# Side-chain choices in a nanobody against an archaeal Roadblock/LAMTOR2 protein

The starting design is a nanobody that rests its three binding loops, the CDRs, against a mostly helical surface of an archaeal Roadblock/LAMTOR2 domain-containing protein. All structures and binding outcomes here are computed rather than measured.

Target sequence: MWVTIAQQKLRSLMEDVMIGCGRWIEAIIIVSKDGSPMAYSANIDLEPDYVAAATSSIAGVTSSVLELLDSRGFDGIDIRLKEDRYLLLRSYESHYVVALTKPTPQLRFVNLALDACLSSGNEDV

Starting nanobody: QLQLVESGGGLVQAGGSMRLSCAASRNIRNDWMGWHRQAPGKQRELVAKIFREYTDYADSVKGRFTISRDNTKNTVYLQMNSLKVEDTAVYYCAAYDFEEEEEYWGQGTQVTVSS

Modelled complex:
């Protein structure tokens, strides 16, 4: 079974996010912006290929709506779900990180962990 | 409960260097840690942050400041090089404890950069 170097890097990133906020996370998946699953961890059954494709669709539609409203892209997408759960989408390099929370998460700390791991990805040379 | 104590501040000439330390009362291996500063008349701003191996910096200090930590001493450092007068501020160490869902702040240390 082969795991690419890119998948290993993204799995390590996901593990570090889970150190900071895993107690509030039901599922997390990292997908390429082209719609391919790269890494995931879930307490639920999920179909990584379908989630990856759907994530690309959500991002695309969001960009289209923002363009029609004369707005520039997005840094993330937060969807409030039933039972006070959230679906959180964040960009990281050429990927999206998608997290589904448990009910009533401490969103401030979930966002701190995501920001800590994803924004430090370094724009610098 | 987590106590944070900053040290290392003082007076320094522009172009100089200084290292701040933040000693924590317990291990901080899995905590979000940050240095903030507040200049007179301005809002407190995040300067540098560290979580696990991930670091990031405010644009105004990139390339000049470096955050690091020593987990064996439960201490976070801020190495400040090429200091400018506009870096003059009270510097605060902060921690966010994900397990206890709490944030903690030190009392601050003054850094004054003279021209």
């Amino acid at each position: 079974m082969w795991v690419t170097i890119a998948q290993q890097k993204l799995r390590s990133l996901m593990e570090d996010v889970m150190i900071g906020c895993g107690r509030w996370i039901e599922a997390i998946i990292i997908v390429s912006k082209d719609g391919s699953p790269m890494a995931y961890s879930a307490n639920i059954d999920l179909e990584p290929d379908y989630v990856a494709a759907a994530t690309s669709s959500i991002a695309g539609v969001t960009s289209s709506v923002l363009e029609l409203l004369d707005s520039r892209g997005f840094d993330g997408i937060d969807i409030r779900l039933k039972e006070d759960r959230y679906l959180l989408l964040r960009s990281y390099e050429s990927h999206y990180v998608v997290a589904l929370t448990k009910p009533t998460p401490q969103l401030r700390f979930v966002n701190l962990a995501l920001d800590a791991c994803l924004s430090s990805g370094n724009e610098d040379v | 409960q987590l106590q944070l104590v900053e040290s290392g501040g003082g007076l320094v000439q522009a172009g100089g260097s200084m290292r701040l330390s933040c000693a924590a009362s317990r291990n901080i291996r899995n905590d979000w840690m940050g240095w903030h500063r507040q200049a007179p008349g301005k809002q407190r701003e995040l300067v540098a942050k560290i979580f696990r191996e991930y670091t990031d910096y405010a644009d105004s200090v990139k390339g000049r400041f470096t955050i690091s930590r020593d987990n064996t001493k439960n201490t976070v450092y801020l190495q400040m090089n090429s200091l400018k007068v506009e870096d003059t501020a009270v510097y605060y160490c902060a921690a966010y404890d994900f397990e206890e869902e709490e944030e903690y702040w030190g009392q601050g240390t003054q850094v004054t950069v003279s021209s």

Numbering runs sequentially along each chain, without an antibody scheme. In CDR1, binder N30 touches target I19, and binder W32 lies against target L112. In CDR2, F51 covers target A116 and C117, R52 and Y54 engage target D16, and K49 forms a salt bridge with target D115. CDR3 sets Y96 and F98 on the target's hydrophobic F109 and L112, while its E101 and E103 pair with target R23 and R108, respectively. Each design is made from and compared with the working design, the best so far.

1. What happens when R52V+F98V puts valines into CDR2 and CDR3? Predicted binding is weaker. Binder R52 forms a salt bridge with target D16 and touches I19, while binder F98 nestles among target G20, F109, L112 and A113. Valine offers neither the charge nor the reach, but the variant cannot be placed reliably, and neither replacement can be blamed alone.

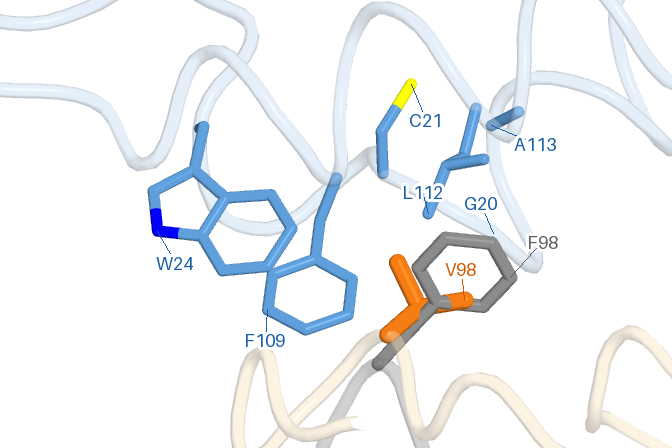
F98V laid onto the earlier pose near target G20, F109, L112 and A113, with the old side chain gray, the new one orange and target residues blue. Dashes in these pictures mark polar contacts in a single prediction; some don't hold up in repeat predictions, and the text doesn't count them.

2. How does an acidic side chain fare in Y96E? The design is predicted to bind far more weakly. The binder's tyrosine lies against target F109 and L112, and the glutamate's position is uncertain. Burying a charge against hydrophobic side chains means giving up favorable contact with water, a likely source of the penalty.

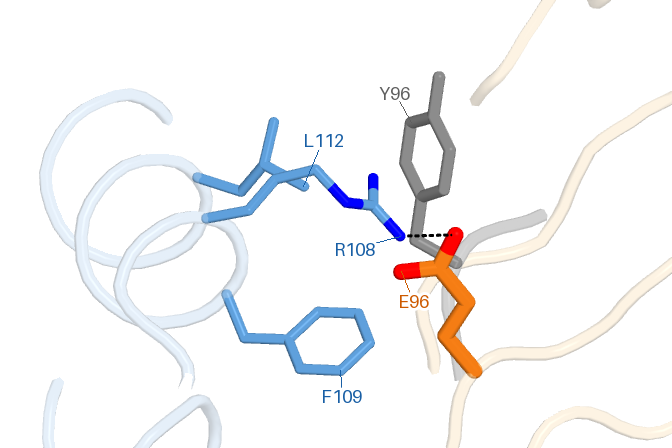
Y96E beside target R108, F109 and L112.

3. What does D56I do by trading a charge for a hydrophobic group? It is predicted to impair binding severely. Binder D56 only grazes target S119, and no dependable arrangement emerges with isoleucine. So light a contact does not explain so large an effect.

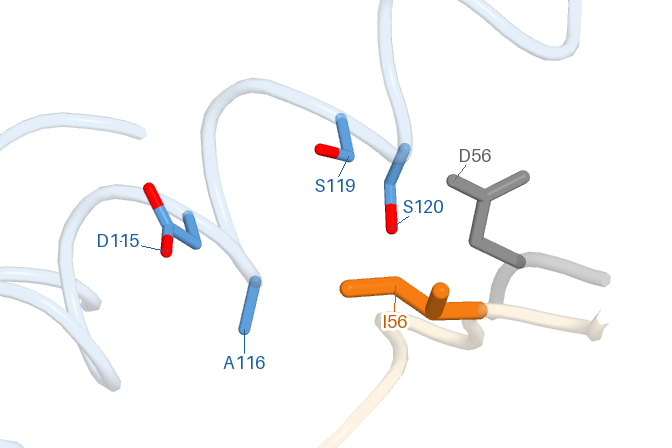
D56I with target D115, A116, S119 and S120.

4. What follows from changing CDR3 with F98I+E101S? The modelled interface deteriorates sharply. Along with the F98 ring, the binder gives up E101, which pairs with target R23, hydrogen-bonds to Q106 and lies along W24 and F109. Serine is probably too short to do the same, though the new contacts are unresolved and the two effects cannot be separated.

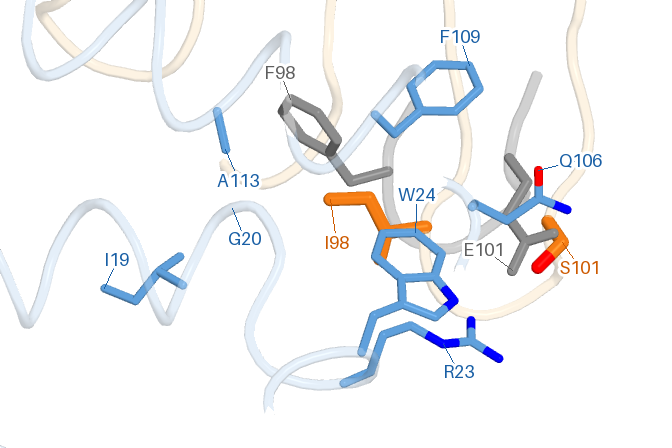
F98I+E101S among target G20, R23, W24, Q106 and F109.

5. And if the same isoleucine has a different partner, in F98I+E102M? This pair is predicted to weaken binding, though less drastically. Binder E102 merely brushes target F109, so the well-packed F98 ring looks like the greater loss. That remains a guess, because the complex has no reliable geometry and F98I is not isolated.

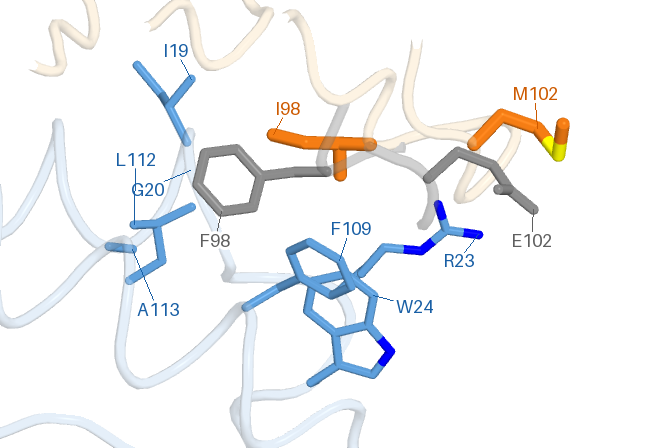
F98I+E102M near target G20, W24, F109 and L112.

6. How does CDR1 respond to N30P? Predicted binding is weaker. Binder N30 rests on target I19, and where the proline would sit is unclear. Proline restricts the backbone and removes an amide hydrogen, so the cost may come from altered loop shape as well as the changed side chain.

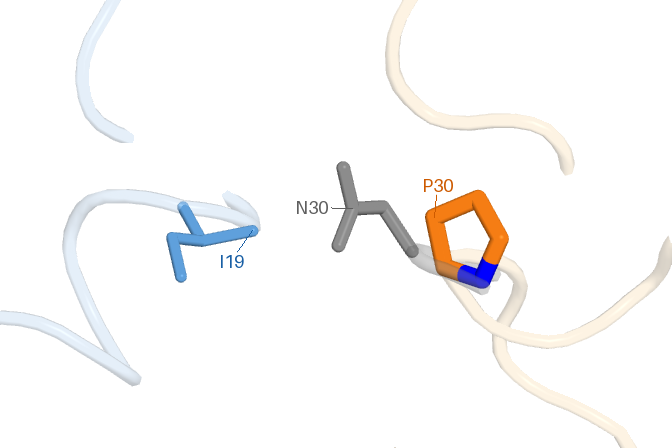
N30P next to target I19.

7. What is the effect of E102V on its own? The design is predicted to bind much more weakly, with no trustworthy placement on the target. The glutamate's glancing contact with target F109 does not account for this. Lost charge is an incomplete explanation too, since design 5 removes the same charge with a milder result.

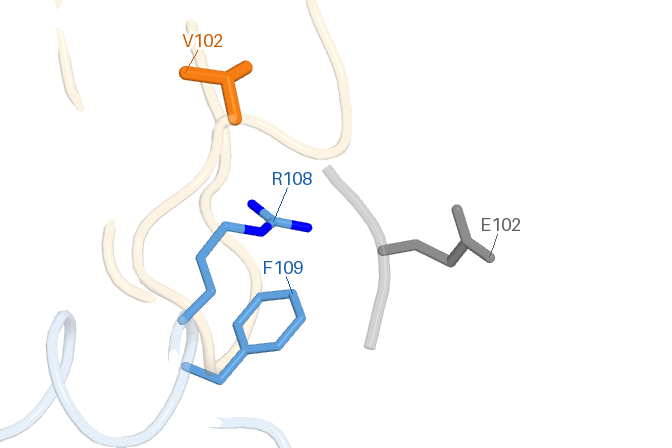
E102V overlaid on the earlier pose, with target R108 and F109.

8. What comes of exchanging a ring for an amide in F98Q? Predicted binding is far weaker. Glutamine's contacts cannot be established, but this replacement isolates the binder position facing target G20, F109, L112 and A113. Glycine and alanine leave room on a helix surface, which a flat, nonpolar ring plausibly fills better than a flexible, polar chain. The starting nanobody is still the working design.

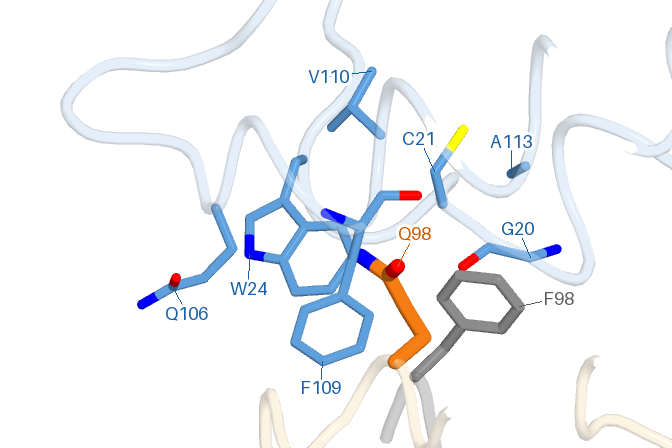
F98Q superimposed on the earlier pose among target G20, W24, F109 and A113.

9. How does one ring compare with another in Y54H? The modelled interface improves greatly, and this becomes the working design. The binder's tyrosine hydrogen-bonds to target D16 and lies against L13, D16 and C117. Histidine keeps the hydrogen bond and the packing on D16 and C117, but exchanges L13 for A116. Its ring may meet the aspartate at a more comfortable distance and angle.

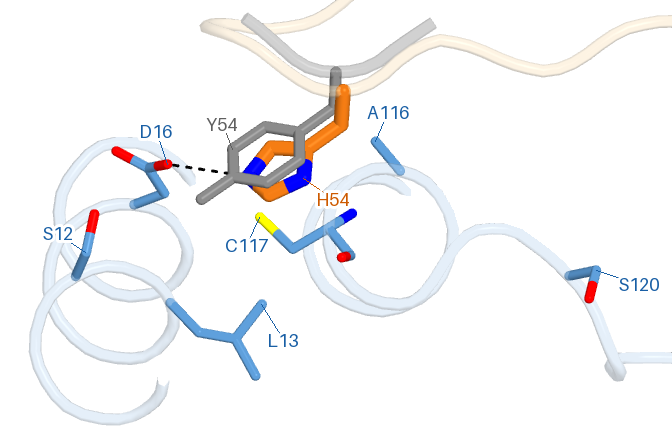
Y54H with target L13, D16, A116 and C117.

10. With H54 in place, what does Y96S+F98I do? It is predicted to weaken binding greatly, leaving the nanobody's position in doubt. Both original binder rings cover target F109 and L112. A small polar serine and a branched isoleucine probably cover that patch poorly, although their separate shares are unknown.

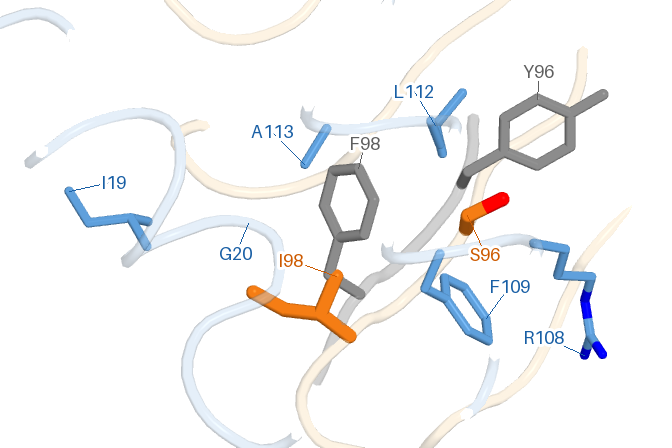
Y96S+F98I facing target G20, F109, L112 and A113.

11. What about E53R+Y96I, a charge reversal alongside an aliphatic replacement? Predicted binding is stronger, and both enter the working design. Binder E53 has no consistent partner, whereas R53 forms a salt bridge with target D16 and a hydrogen bond to S12. Binder I96 preserves the tyrosine's packing against target F109 and L112. Elsewhere, binder H54 gains a hydrogen bond to target N122, and binder D56 settles against target S119. Better charge pairing is an attractive explanation, but neither replacement can take the credit alone.

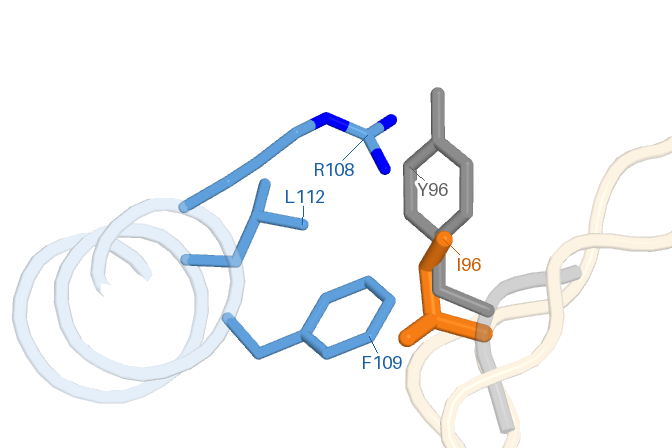
Y96I beside target R108, F109 and L112.

12. How does I96D fare, given the target arginine nearby? The modelled interface deteriorates markedly. The aspartate forms a salt bridge with target R108 and, like isoleucine, touches F109 and L112, while binder F98 gains a backbone hydrogen bond to target R23. These additions apparently cannot repay the cost of putting a charge on a hydrophobic patch, in agreement with Y96E.

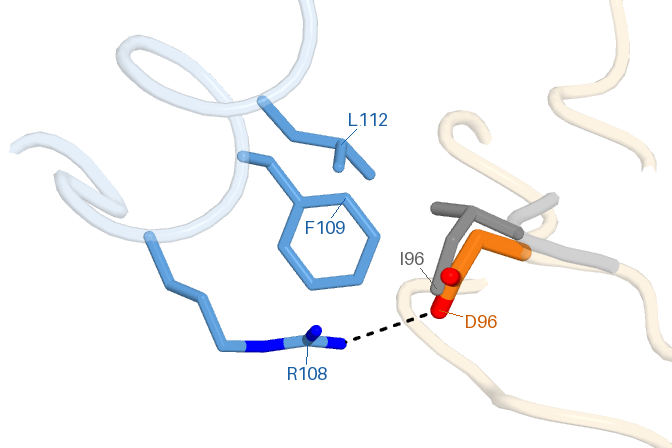
I96D with target R108, F109 and L112.

13. What happens in CDR2 with F51Q? The replacement is predicted to impair binding heavily. In the working design, binder F51 spans target I19, G20, A116 and C117, a largely nonpolar surface. The variant yields no dependable structure of the complex, but glutamine presumably cannot reproduce the ring's broad coverage.

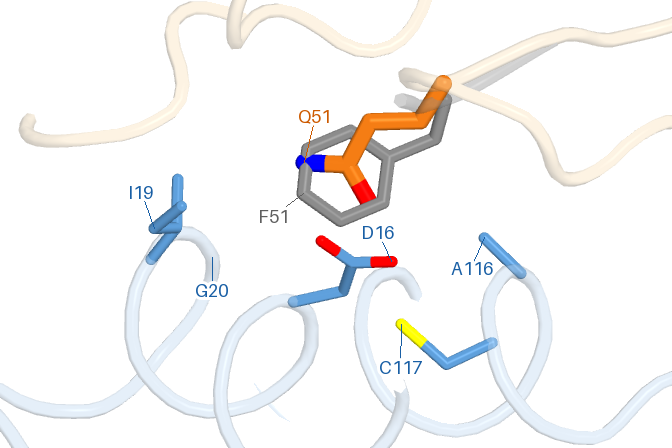
F51Q laid onto the earlier pose near target I19, G20, A116 and C117.

14. Where does F98T, with its short, hydroxyl-bearing side chain, leave the design? It is predicted to bind far more weakly. The ring's packing against target G20, F109, L112 and A113 gives way to faint contact with I19, G20 and R23. Binder E101 also loses its salt bridge to target R23, and binder H54 and D56 lose their links to target N122 and S119. New contacts from binder W32 to target A113 and binder E101 to target W24 evidently do not compensate, suggesting that the ring helps seat the wider interface.

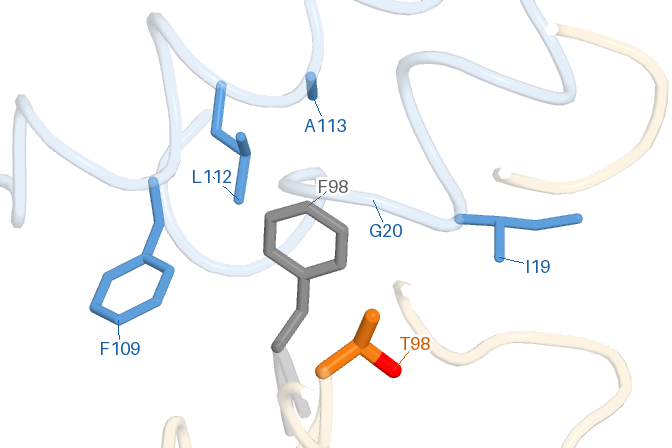
F98T among target I19, G20, F109, L112 and A113.

15. What if the hydrophobic character stays while the shape changes, as in F51I? Predicted binding is much weaker. Isoleucine cannot be located with confidence on the target surface that phenylalanine covers, from I19 and G20 across to A116 and C117. Together with F51Q, this suggests that the ring's size and flatness matter beyond simple hydrophobicity.

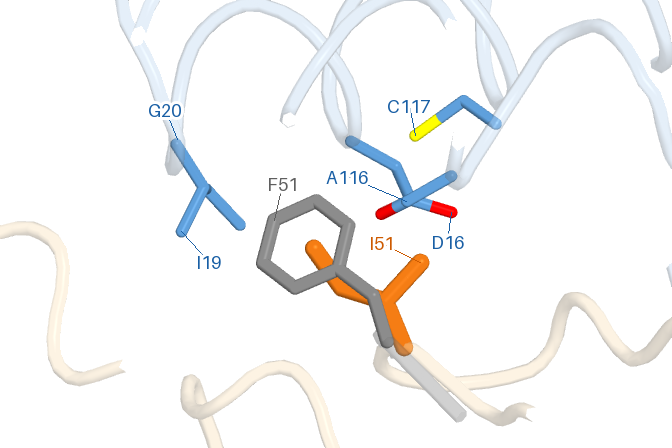
F51I near target D16, I19, G20, A116 and C117.

16. What does a longer, positively charged side chain do in H54R? Predicted binding is essentially unchanged, so the working design keeps histidine. Histidine hydrogen-bonds to target D16 and N122, whereas arginine forms salt bridges with D16 and E123, touches L13 and hydrogen-bonds to the C117 backbone. Among other shifts, binder R52 gains a salt bridge to target E15, but binder R53 loses its bridge to target D16 and binder W32 leaves target L112. The gains and losses seem to cancel.

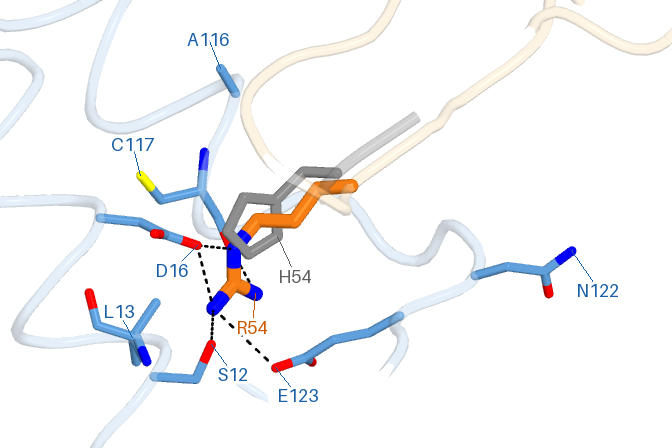
H54R with target L13, D16, C117, N122 and E123.

17. How does W32L, a smaller hydrophobic residue in CDR1, compare? It is predicted to strengthen binding and joins the working design. The binder's tryptophan rests on target L112, while leucine reaches both L112 and A116. Leucine may fit this stretch of helix more snugly, enough to outweigh the loss of the hydrogen bond between binder H54 and target N122.

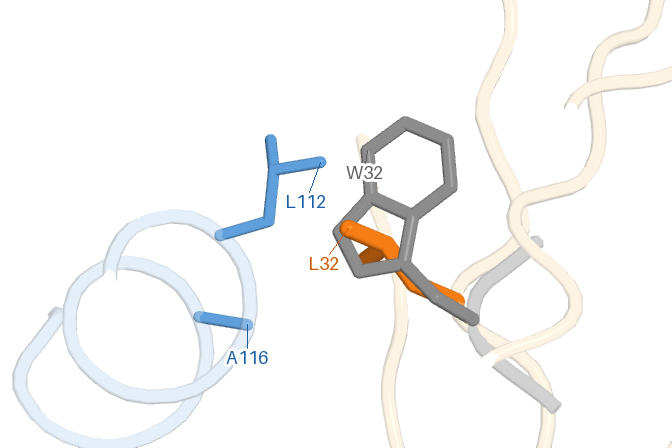
W32L against target L112 and A116.

The best design overall is design 17, which carries W32L+E53R+Y54H+Y96I and is predicted to bind far more tightly than the starting nanobody.

Final nanobody: QLQLVESGGGLVQAGGSMRLSCAASRNIRNDLMGWHRQAPGKQRELVAKIFRRHTDYADSVKGRFTISRDNTKNTVYLQMNSLKVEDTAVYYCAAIDFEEEEEYWGQGTQVTVSS

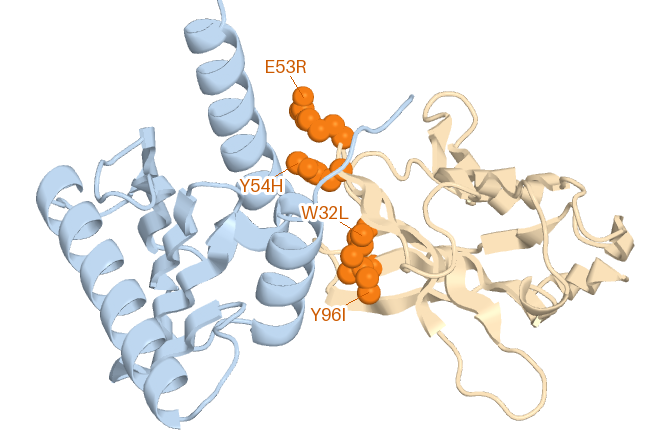
The whole final complex, with the target pale blue, the binder pale orange and the side chains of W32L+E53R+Y54H+Y96I as orange spheres.

What, then, does this target want from a binder? The predictions favor a hydrophobic center with the shape matched at each position. Phenylalanine is preferred at binder 51, over target G20, A116 and C117, and at binder 98, over target G20, F109, L112 and A113. Beside these rings, aliphatic side chains serve well, with binder L32 on target L112 and A116 and binder I96 on target F109 and L112.

Around that center, the predictions favor complementary polar groups. Target D16 takes salt bridges from binder R52 and R53 and a hydrogen bond from H54, where arginine does about as well and tyrosine much less well. Binder K49, E101 and E103 pair with target D115, R23 and R108, respectively, although their individual contributions are not isolated.

The predictions argue against acidic residues at binder 96, even with a salt bridge available, against smaller or polar substitutes for F51 and F98, and against proline at 30. They also favor keeping binder D56 and E102 over branched hydrophobic replacements, however dispensable their light contacts make them look.